# Side-chain replacements in a minibinder against FliL

The target was FliL, a flagellar protein from Sphingomonas endophytica; the sequence used may represent a single domain. The binder was a helical miniprotein of 65 residues.

Target sequence: MLGAAGAFTAQIVQKYQSETAQAQTSFIPVGAITIPLVMPDGRLSTYINVTAELEVSDAEAAHVGAQLPLLLNAVNMQAFRAPLSRGPDGRLPRFREIHHLIETAAAATFGRAAVRRVVVTQIAPQ

Starting binder sequence: SNEILRKVSDDKAIEFIDELADELGDSPEAEELAFKIFRELIEKLEKGEIKEITLEKFLELYKKQ

Predicted structure:
Amino acid sequence: MLGAAGAFTAQIVQKYQSETAQAQTSFIPVGAITIPLVMPDGRLSTYINVTAELEVSDAEAAHVGAQLPLLLNAVNMQAFRAPLSRGPDGRLPRFREIHHLIETAAAATFGRAAVRRVVVTQIAPQ
Amino acid sequence: SNEILRKVSDDKAIEFIDELADELGDSPEAEELAFKIFRELIEKLEKGEIKEITLEKFLELYKKQ
């Protein structure tokens, strides 16, 4: 009997989550993003170039597309606030860190509800 | 194209790319090379040359011959 009650509760939660995830989306190309690799002491080590796309709801696509320069500014600001350089040896950050930086900047620029995912499509040293 | 990359780009893909970098060693370029190899695996998947993108497939293709 307890298993039956547990299964019912799980079905309600899954249905609610499924219904909230059904928004239609578009992919907005950001183009090339030049990210400063900042050392912990605040000095610039180098730059990397990253190309990405933003998955956004169709309702937000025009707004996000029109305001992409704000995202580029936010990426630059976030790179200085959360230094990614792993030292003077030039080692690139972990991919997770690069992705998280762009994701954080996108959330700060457009809000967490507007941008569903960041898709990195290229990484290159400068 | 980026269509397959859009479909596979999730937390598991992010973790996989960093796992590839760990397998490539402690060199400064490991993360860039890992992403390039990930992109090559995507292209092979798109062309039908492989059926899945896994660490085992990477080892088979890039470390045995």
């Amino acid at each position: 009997m307890l298993g039956a009650a547990g299964a019912f509760t799980a079905q309600i939660v899954q249905k609610y989550q499924s219904e909230t995830a059904q928004a239609q989306t578009s992919f907005i190309p950001v183009g090339a993003i030049t990210i400063p690799l900042v050392m912990p002491d605040g000095r610039l080590s180098t730059y990397i170039n990253v190309t990405a796309e933003l998955e956004v709801s169709d309702a937000e696509a025009a707004h996000v597309g029109a305001q992409l320069p704000l995202l580029l500014n936010a990426v630059n600001m976030q790179a200085f606030r959360a230094p990614l350089s792993r030292g003077p040896d030039g080692r690139l950050p972990r991919f997770r860190e690069i992705h998280h930086l762009i994701e954080t900047a996108a959330a700060a620029t457009f809000g967490r509800a507007a941008v569903r995912r960041v898709v990195v499509t290229q990484i290159a040293p400068q | 194209s980026n269509e397959i990359l859009r479909k596979v780009s999730d937390d598991k893909a992010i973790e996989f790319i960093d796992e590839l970098a760990d397998e490539l060693g402690d060199s400064p370029e490991a993360e860039e090379l890992a992403f390039k190899i990930f992109r090559e695996l995507i292209e092979k998947l798109e062309k039908g040359e492989i059926k899945e993108i896994t660490l085992e497939k990477f080892l088979e293709l890039y470390k045995k011959q």

The site on FliL combined a strand running from Arg117 to Pro125, the neighboring strand residues Phe27 and Glu53, and a loop, Leu92 to Arg94, that led into a helix bearing Phe95, Arg96 and His99. The binder's first helix lay against the strands, its second met the target helix, and its third reached both regions.

All structures and binding outcomes here were computed predictions, not measurements. Each variant was built from the best design so far, called the current lead, and compared with it.

## A21V

A21V appeared detrimental to predicted binding. Neither alanine nor valine at this position in the binder's second helix made steady contact with the target. Valine branches at its β-carbon and suits a helix less well than alanine, so the cost may have arisen within the binder. Small contacts changed elsewhere without clearly explaining the result, and the starting design remained the current lead.

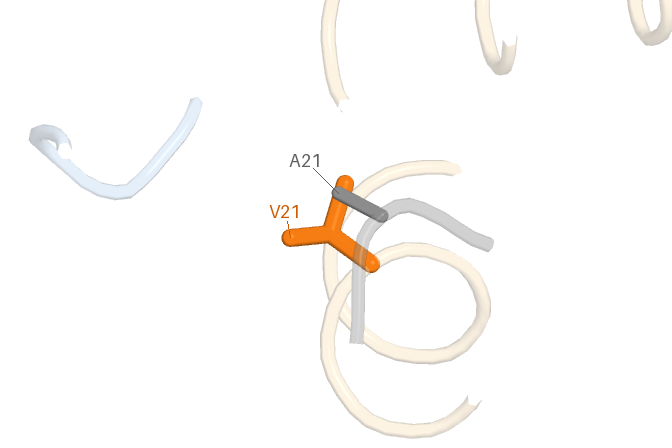
Close-up of A21V, with no target residue near enough to be drawn; in the close-ups, the old side chain is gray, the new one orange and target residues blue. Each close-up shows one of several predicted models, with close polar atoms joined by dashes; the discussion ignores those that don't recur across predictions.

## I17L and R39T

The variant carrying I17L and R39T was predicted to bind far more weakly than the current lead. Binder Ile17, in the second helix, had rested against target Phe95, while binder Arg39, in the third, had hydrogen-bonded to the backbone of target Thr121. Threonine is probably too short to make that bond. However, the variant could not be placed reliably on the target, and the loss could not be assigned to either replacement.

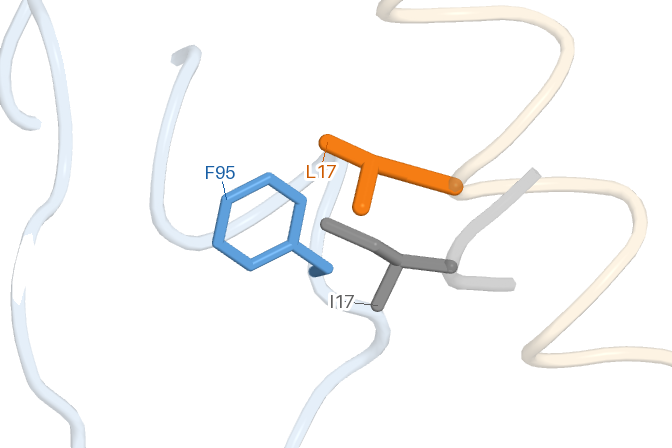
I17L and target Phe95, with the variant laid onto the earlier design's pose.

## R6Q and P28H

With R6Q and P28H, the binder was expected to associate much less readily. Arg6, in its first helix, had lain against target Phe27, formed a salt bridge with Glu53 and made a backbone hydrogen bond to Arg117. Binder Pro28, at the start of the third helix, had shared a backbone hydrogen bond with target Leu92. Glutamine lacks the charge for a salt bridge, and histidine lacks proline's rigidity. Either could have mattered, but no dependable pose emerged to show how.

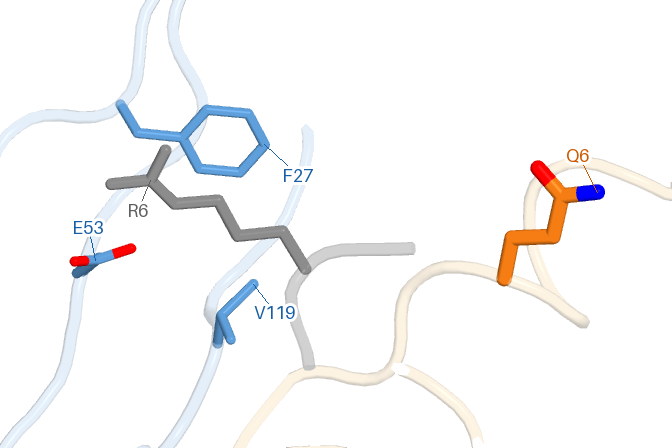
R6Q near target Phe27, Glu53 and Val119, with the variant laid onto the earlier design's pose.

## E31N

Swapped into the current lead, E31N severely impaired predicted binding. Glu31, in the binder's third helix, had leaned on target Arg94, paired with its charge and hydrogen-bonded to the backbone of Phe95. Asparagine exchanged all this for a hydrogen bond to the backbone of target Pro93. A short, neutral, polar side chain apparently gave up the glutamate's interactions while offering little to the nonpolar target residues nearby.

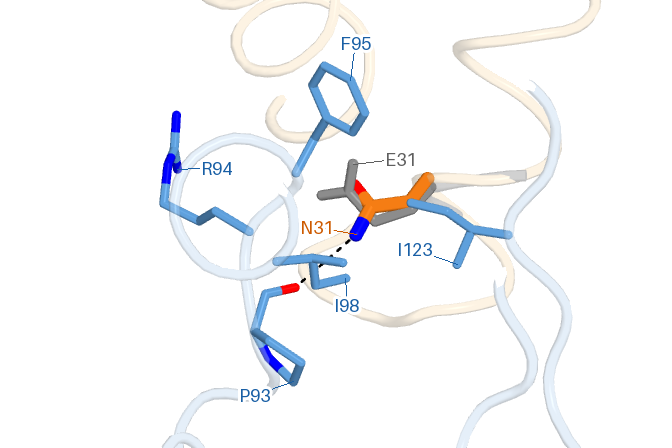
E31N among target Pro93, Arg94, Phe95, Ile98 and Ile123.

## D18W

The D18W variant was expected to bind far less avidly than the current lead. Asp18, in the binder's second helix, had touched target Arg94 and Phe95 and hydrogen-bonded to the backbone of Phe95 and Arg96. Backbone NH groups at the start of a helix lack partners within that helix, and a small carboxylate is well suited to capping them. Tryptophan cannot fill that role and needs much more room. This was a plausible cause, although the variant's position on the target was left uncertain.

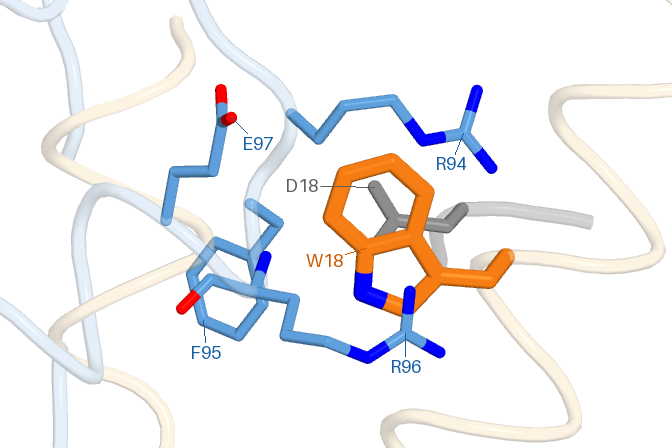
D18W beside target Arg94, Phe95, Arg96 and Glu97, with the variant laid onto the earlier design's pose.

## A13Q

A13Q appeared beneficial to predicted binding. Ala13, in the binder's second helix, had made no steady target contact, whereas the longer glutamine just reached target Phe95 and Arg117. Binder Asp10 also settled against target Arg117. The new contacts were light, but they suggested that glutamine used spare room between the target's helix and strand without displacing anything. This variant became the current lead, and Gln13 was carried forward.

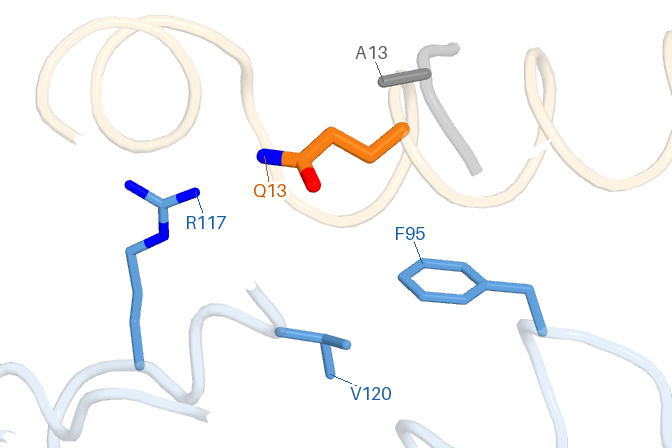
A13Q with target Phe95, Arg117 and Val120.

## F35Q and L45V

Set against the new lead, the variant with F35Q and L45V was predicted to bind much more weakly. Both positions lay in the binder's third helix. The Phe35 ring had spanned target Phe95 and the strand from Val120 to Ile123, and glutamine retained only the contact with Ile123. Position 45 had no steady target contact as leucine or valine. Losing the aromatic bridge was the likelier cause, though an effect of valine on the binder's fold could not be excluded.

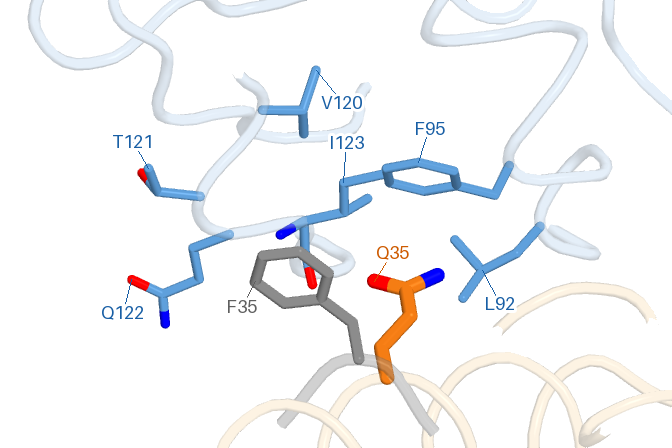
F35Q facing target Leu92, Phe95 and Val120 through Ile123.

## R39Q

The R39Q variant was modelled as associating less readily than the current lead. Binder Arg39 had hydrogen-bonded to the backbone of target Thr121, but glutamine only grazed that residue. Binder Asp10 also traded its contact with target Arg117 for a hydrogen bond to His99. Glutamine can donate hydrogen bonds, so the shortfall was probably one of reach or charge, which would apply to the earlier threonine too.

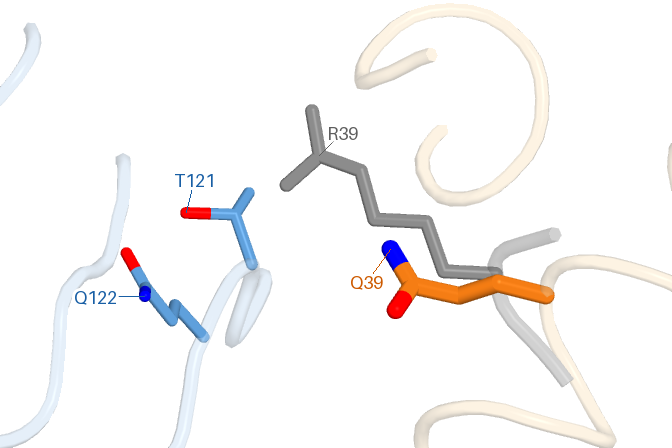
R39Q next to target Thr121 and Gln122.

## L45K

Introducing L45K lowered the computed binding. Neither side chain touched the target steadily, yet the binder shifted. Its Phe16 lost contact with target Phe8, and its Glu31 no longer rested on Arg94 or bonded to the Phe95 backbone. New contacts from binder Gln13 and Pro28 evidently did not compensate. A charge in place of leucine may have disturbed the packing of the binder's own helices, and so affected the interface indirectly.

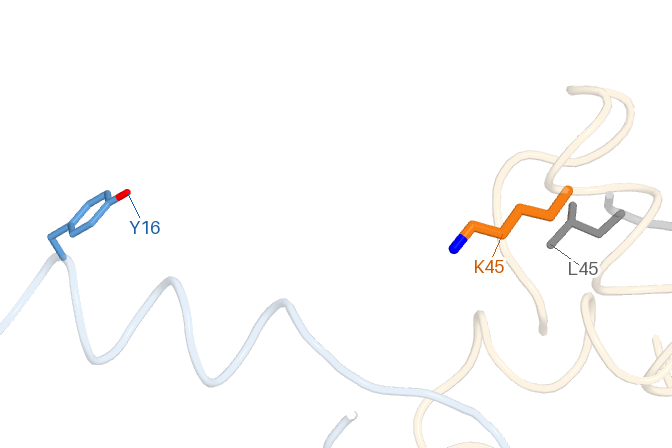
L45K with target Tyr16.

## I14T

The I14T variant was expected to hold the target less firmly than the current lead. Ile14, in the binder's second helix, had covered target Phe95, Arg96 and His99. Threonine kept the contacts with Phe95 and Arg96 but lost His99. It shares isoleucine's branching while being smaller and more polar, so it probably fitted this face of the target helix less completely.

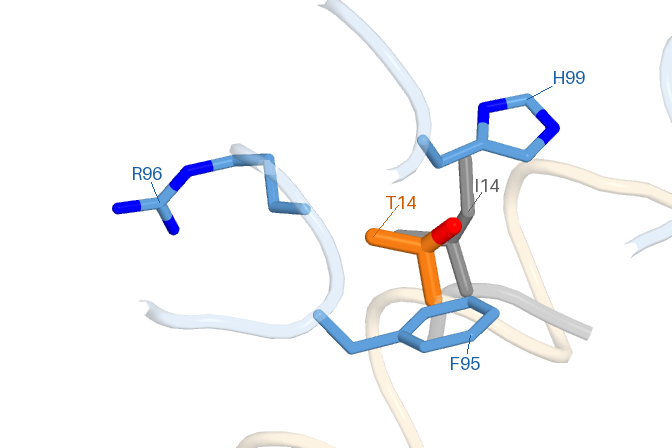
I14T against target Phe95, Arg96 and His99.

## K12Y

K12Y appeared highly detrimental to predicted binding. Lys12, in the binder's second helix, had only brushed Gln11 near the target's N-terminus, and no trustworthy complex was obtained with tyrosine. So faint a contact did not explain so large a loss. The ring may have crowded that part of the target, or the binder may have benefited from lysine's charge.

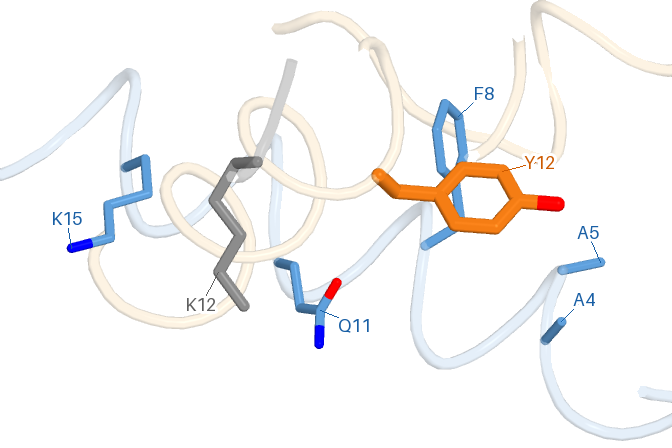
K12Y near target Phe8, Gln11 and Lys15, with the variant laid onto the earlier design's pose.

## S9T and F16M

Compared with the current lead, the variant combining S9T and F16M was predicted to bind far more weakly. Ser9, in the loop after the binder's first helix, had lightly touched target Arg117. Binder Phe16, in the second helix, had nestled against target Phe8 and Ile12. Neither new residue kept a steady target contact, and the binder moved. Added branching in the loop and removal of the aromatic ring were both possible causes, and this variant could not separate them.

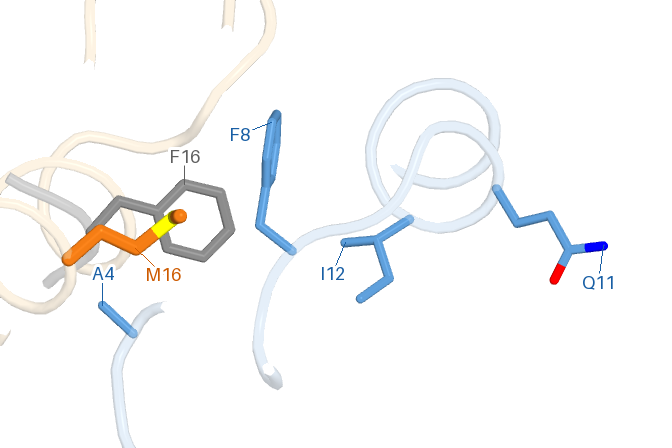
F16M with target Ala4, Phe8, Gln11 and Ile12.

## I17L

On its own, I17L gave a variant predicted to associate less readily than the current lead. Leucine still touched target Phe95, but binder Asp18 lost its contact with that ring and its salt bridge with Arg94, and binder Glu31 also eased away from Arg94. These losses came despite new hydrogen bonds from binder Asp10 and Gln13. Because leucine and isoleucine are isomers, the result pointed to shape: moving the branch probably altered how the helix sat against Phe95.

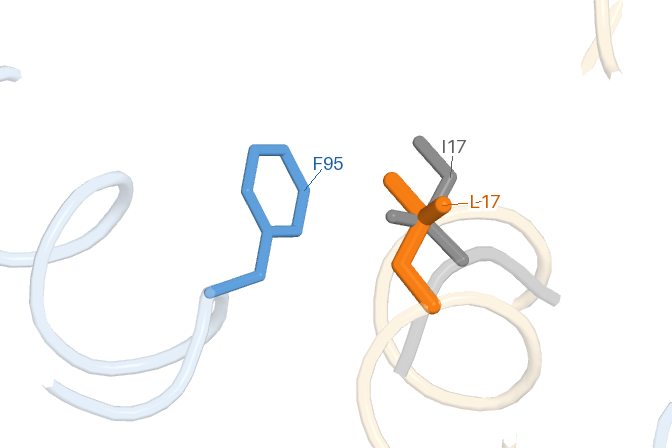
I17L beside target Phe95.

## R6F and E31W

Placed together in the current lead, R6F and E31W sharply reduced predicted binding. Binder Phe6 touched target Phe27, Glu53 and Val119 and kept the backbone bond to Arg117, but could not form the salt bridge with Glu53. Binder Trp31 left target Arg94 and the Phe95 backbone for Leu92, Pro93, Ile98 and Ile123. Broader nonpolar contact was therefore no guarantee of improvement. The missing salt bridge, the bulk of tryptophan or both may have outweighed it.

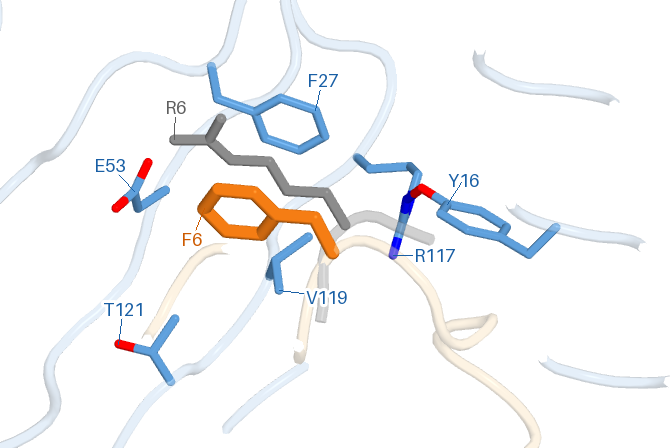
R6F among target Phe27, Glu53, Arg117, Val119 and Thr121.

## E19Y and E31L

The variant with E19Y and E31L was expected to bind more avidly than the current lead. Glu19, in the binder's second helix, had skimmed target Phe8, and tyrosine made no steady contact. Binder Leu31 gave up the glutamate's contacts with target Arg94 and Phe95 and rested against Ile123.

The binder shifted as well. Its Gln13 lay against target Phe95 and hydrogen-bonded to the Val120 backbone, and its Pro28 met target Ile48. Binder Phe16 left target Phe8, and salt bridges from binder Asp18 to Arg94 and from Asp26 to Arg91 were lost.

Leucine may have suited the nonpolar patch by Ile123 better than polar asparagine or bulky tryptophan, but it was never tested without Tyr19, so neither replacement could take sole credit. Both were carried forward in the new lead.

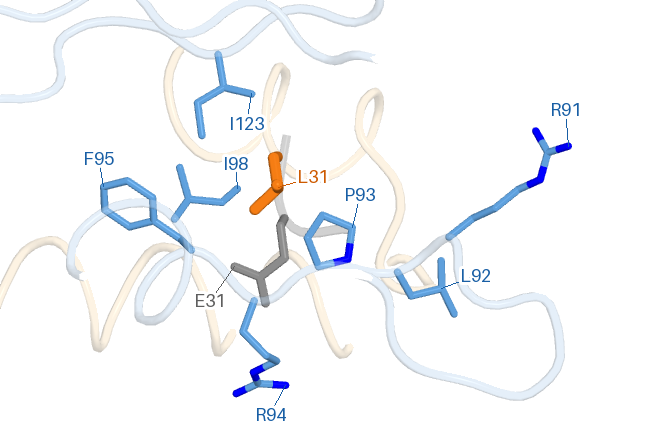
E31L with target Arg91 through Phe95, Ile98 and Ile123.

## D22E

D22E appeared inconsequential for predicted binding. Asp22, in the binder's second helix, had formed a salt bridge with target Arg94. Glutamate preserved it and added some contact with the same arginine, whose flexible side chain presumably accommodated either length of acid. With no clear gain, the current lead kept Asp22.

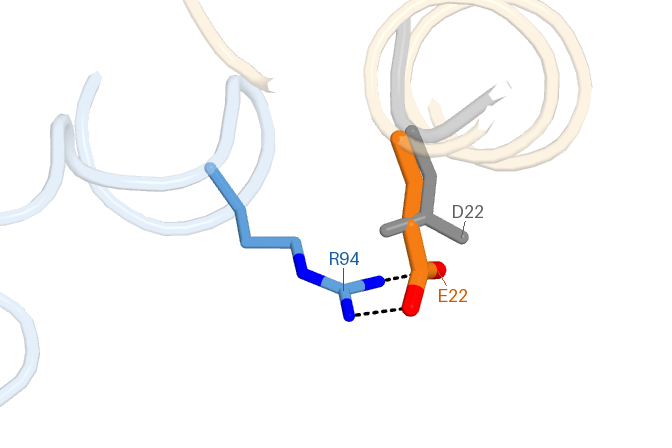
D22E and target Arg94.

## I14M

Relative to the current lead, the I14M variant was predicted to bind more weakly. Methionine touched target Phe95, Arg96 and His99, as isoleucine had, while the binder shifted and its Asp18 gained a salt bridge with Arg96. These contacts did not account for the decline. Taken with the threonine result, it suggested that the position favored isoleucine's combination of nonpolar bulk and restricted shape.

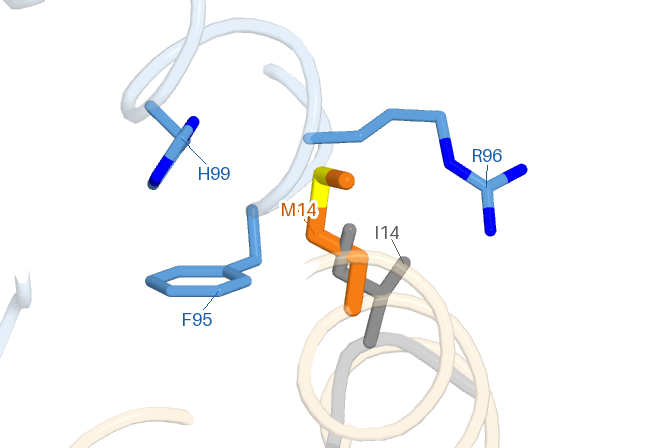
I14M against target Phe95, Arg96 and His99.

## The final design

The best design overall carried A13Q, E19Y and E31L. It was predicted to bind far better than the starting design, and its interface was modelled with confidence.

Final binder sequence: SNEILRKVSDDKQIEFIDYLADELGDSPEALELAFKIFRELIEKLEKGEIKEITLEKFLELYKKQ

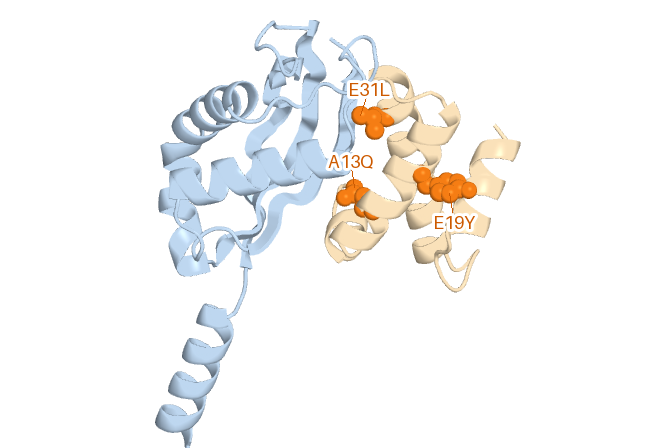
The whole final complex, with the target pale blue, the binder pale orange and side chains that differ from the start as orange spheres.

## What the predictions favored against FliL

The predictions favored a closely fitted nonpolar center around target Phe95 and Ile123. On the binder, this meant isoleucine at positions 14 and 17 and, on evidence from paired replacements, an aromatic ring at 35 and leucine at 31, the latter alongside Tyr19. Glutamine at 13 did better than alanine, and in the final model it linked target Phe95 to the Val120 backbone.

Around this center, the favored polar groups had specific partners. Binder Asp18 capped the target helix at Phe95 and Arg96, and Arg39 reached the backbone of target Thr121. Binder Arg6 paired with target Glu53, although it was never replaced alone. Either acid at position 22 served target Arg94.

The predictions argued against large rings at binder positions 12 and 18, asparagine at 31, a shorter neutral residue at 39, and even conservative replacements of the isoleucines at 14 and 17. They also disfavored valine at 21 and lysine at 45, positions without steady target contact that may have helped hold the binder's helices in place.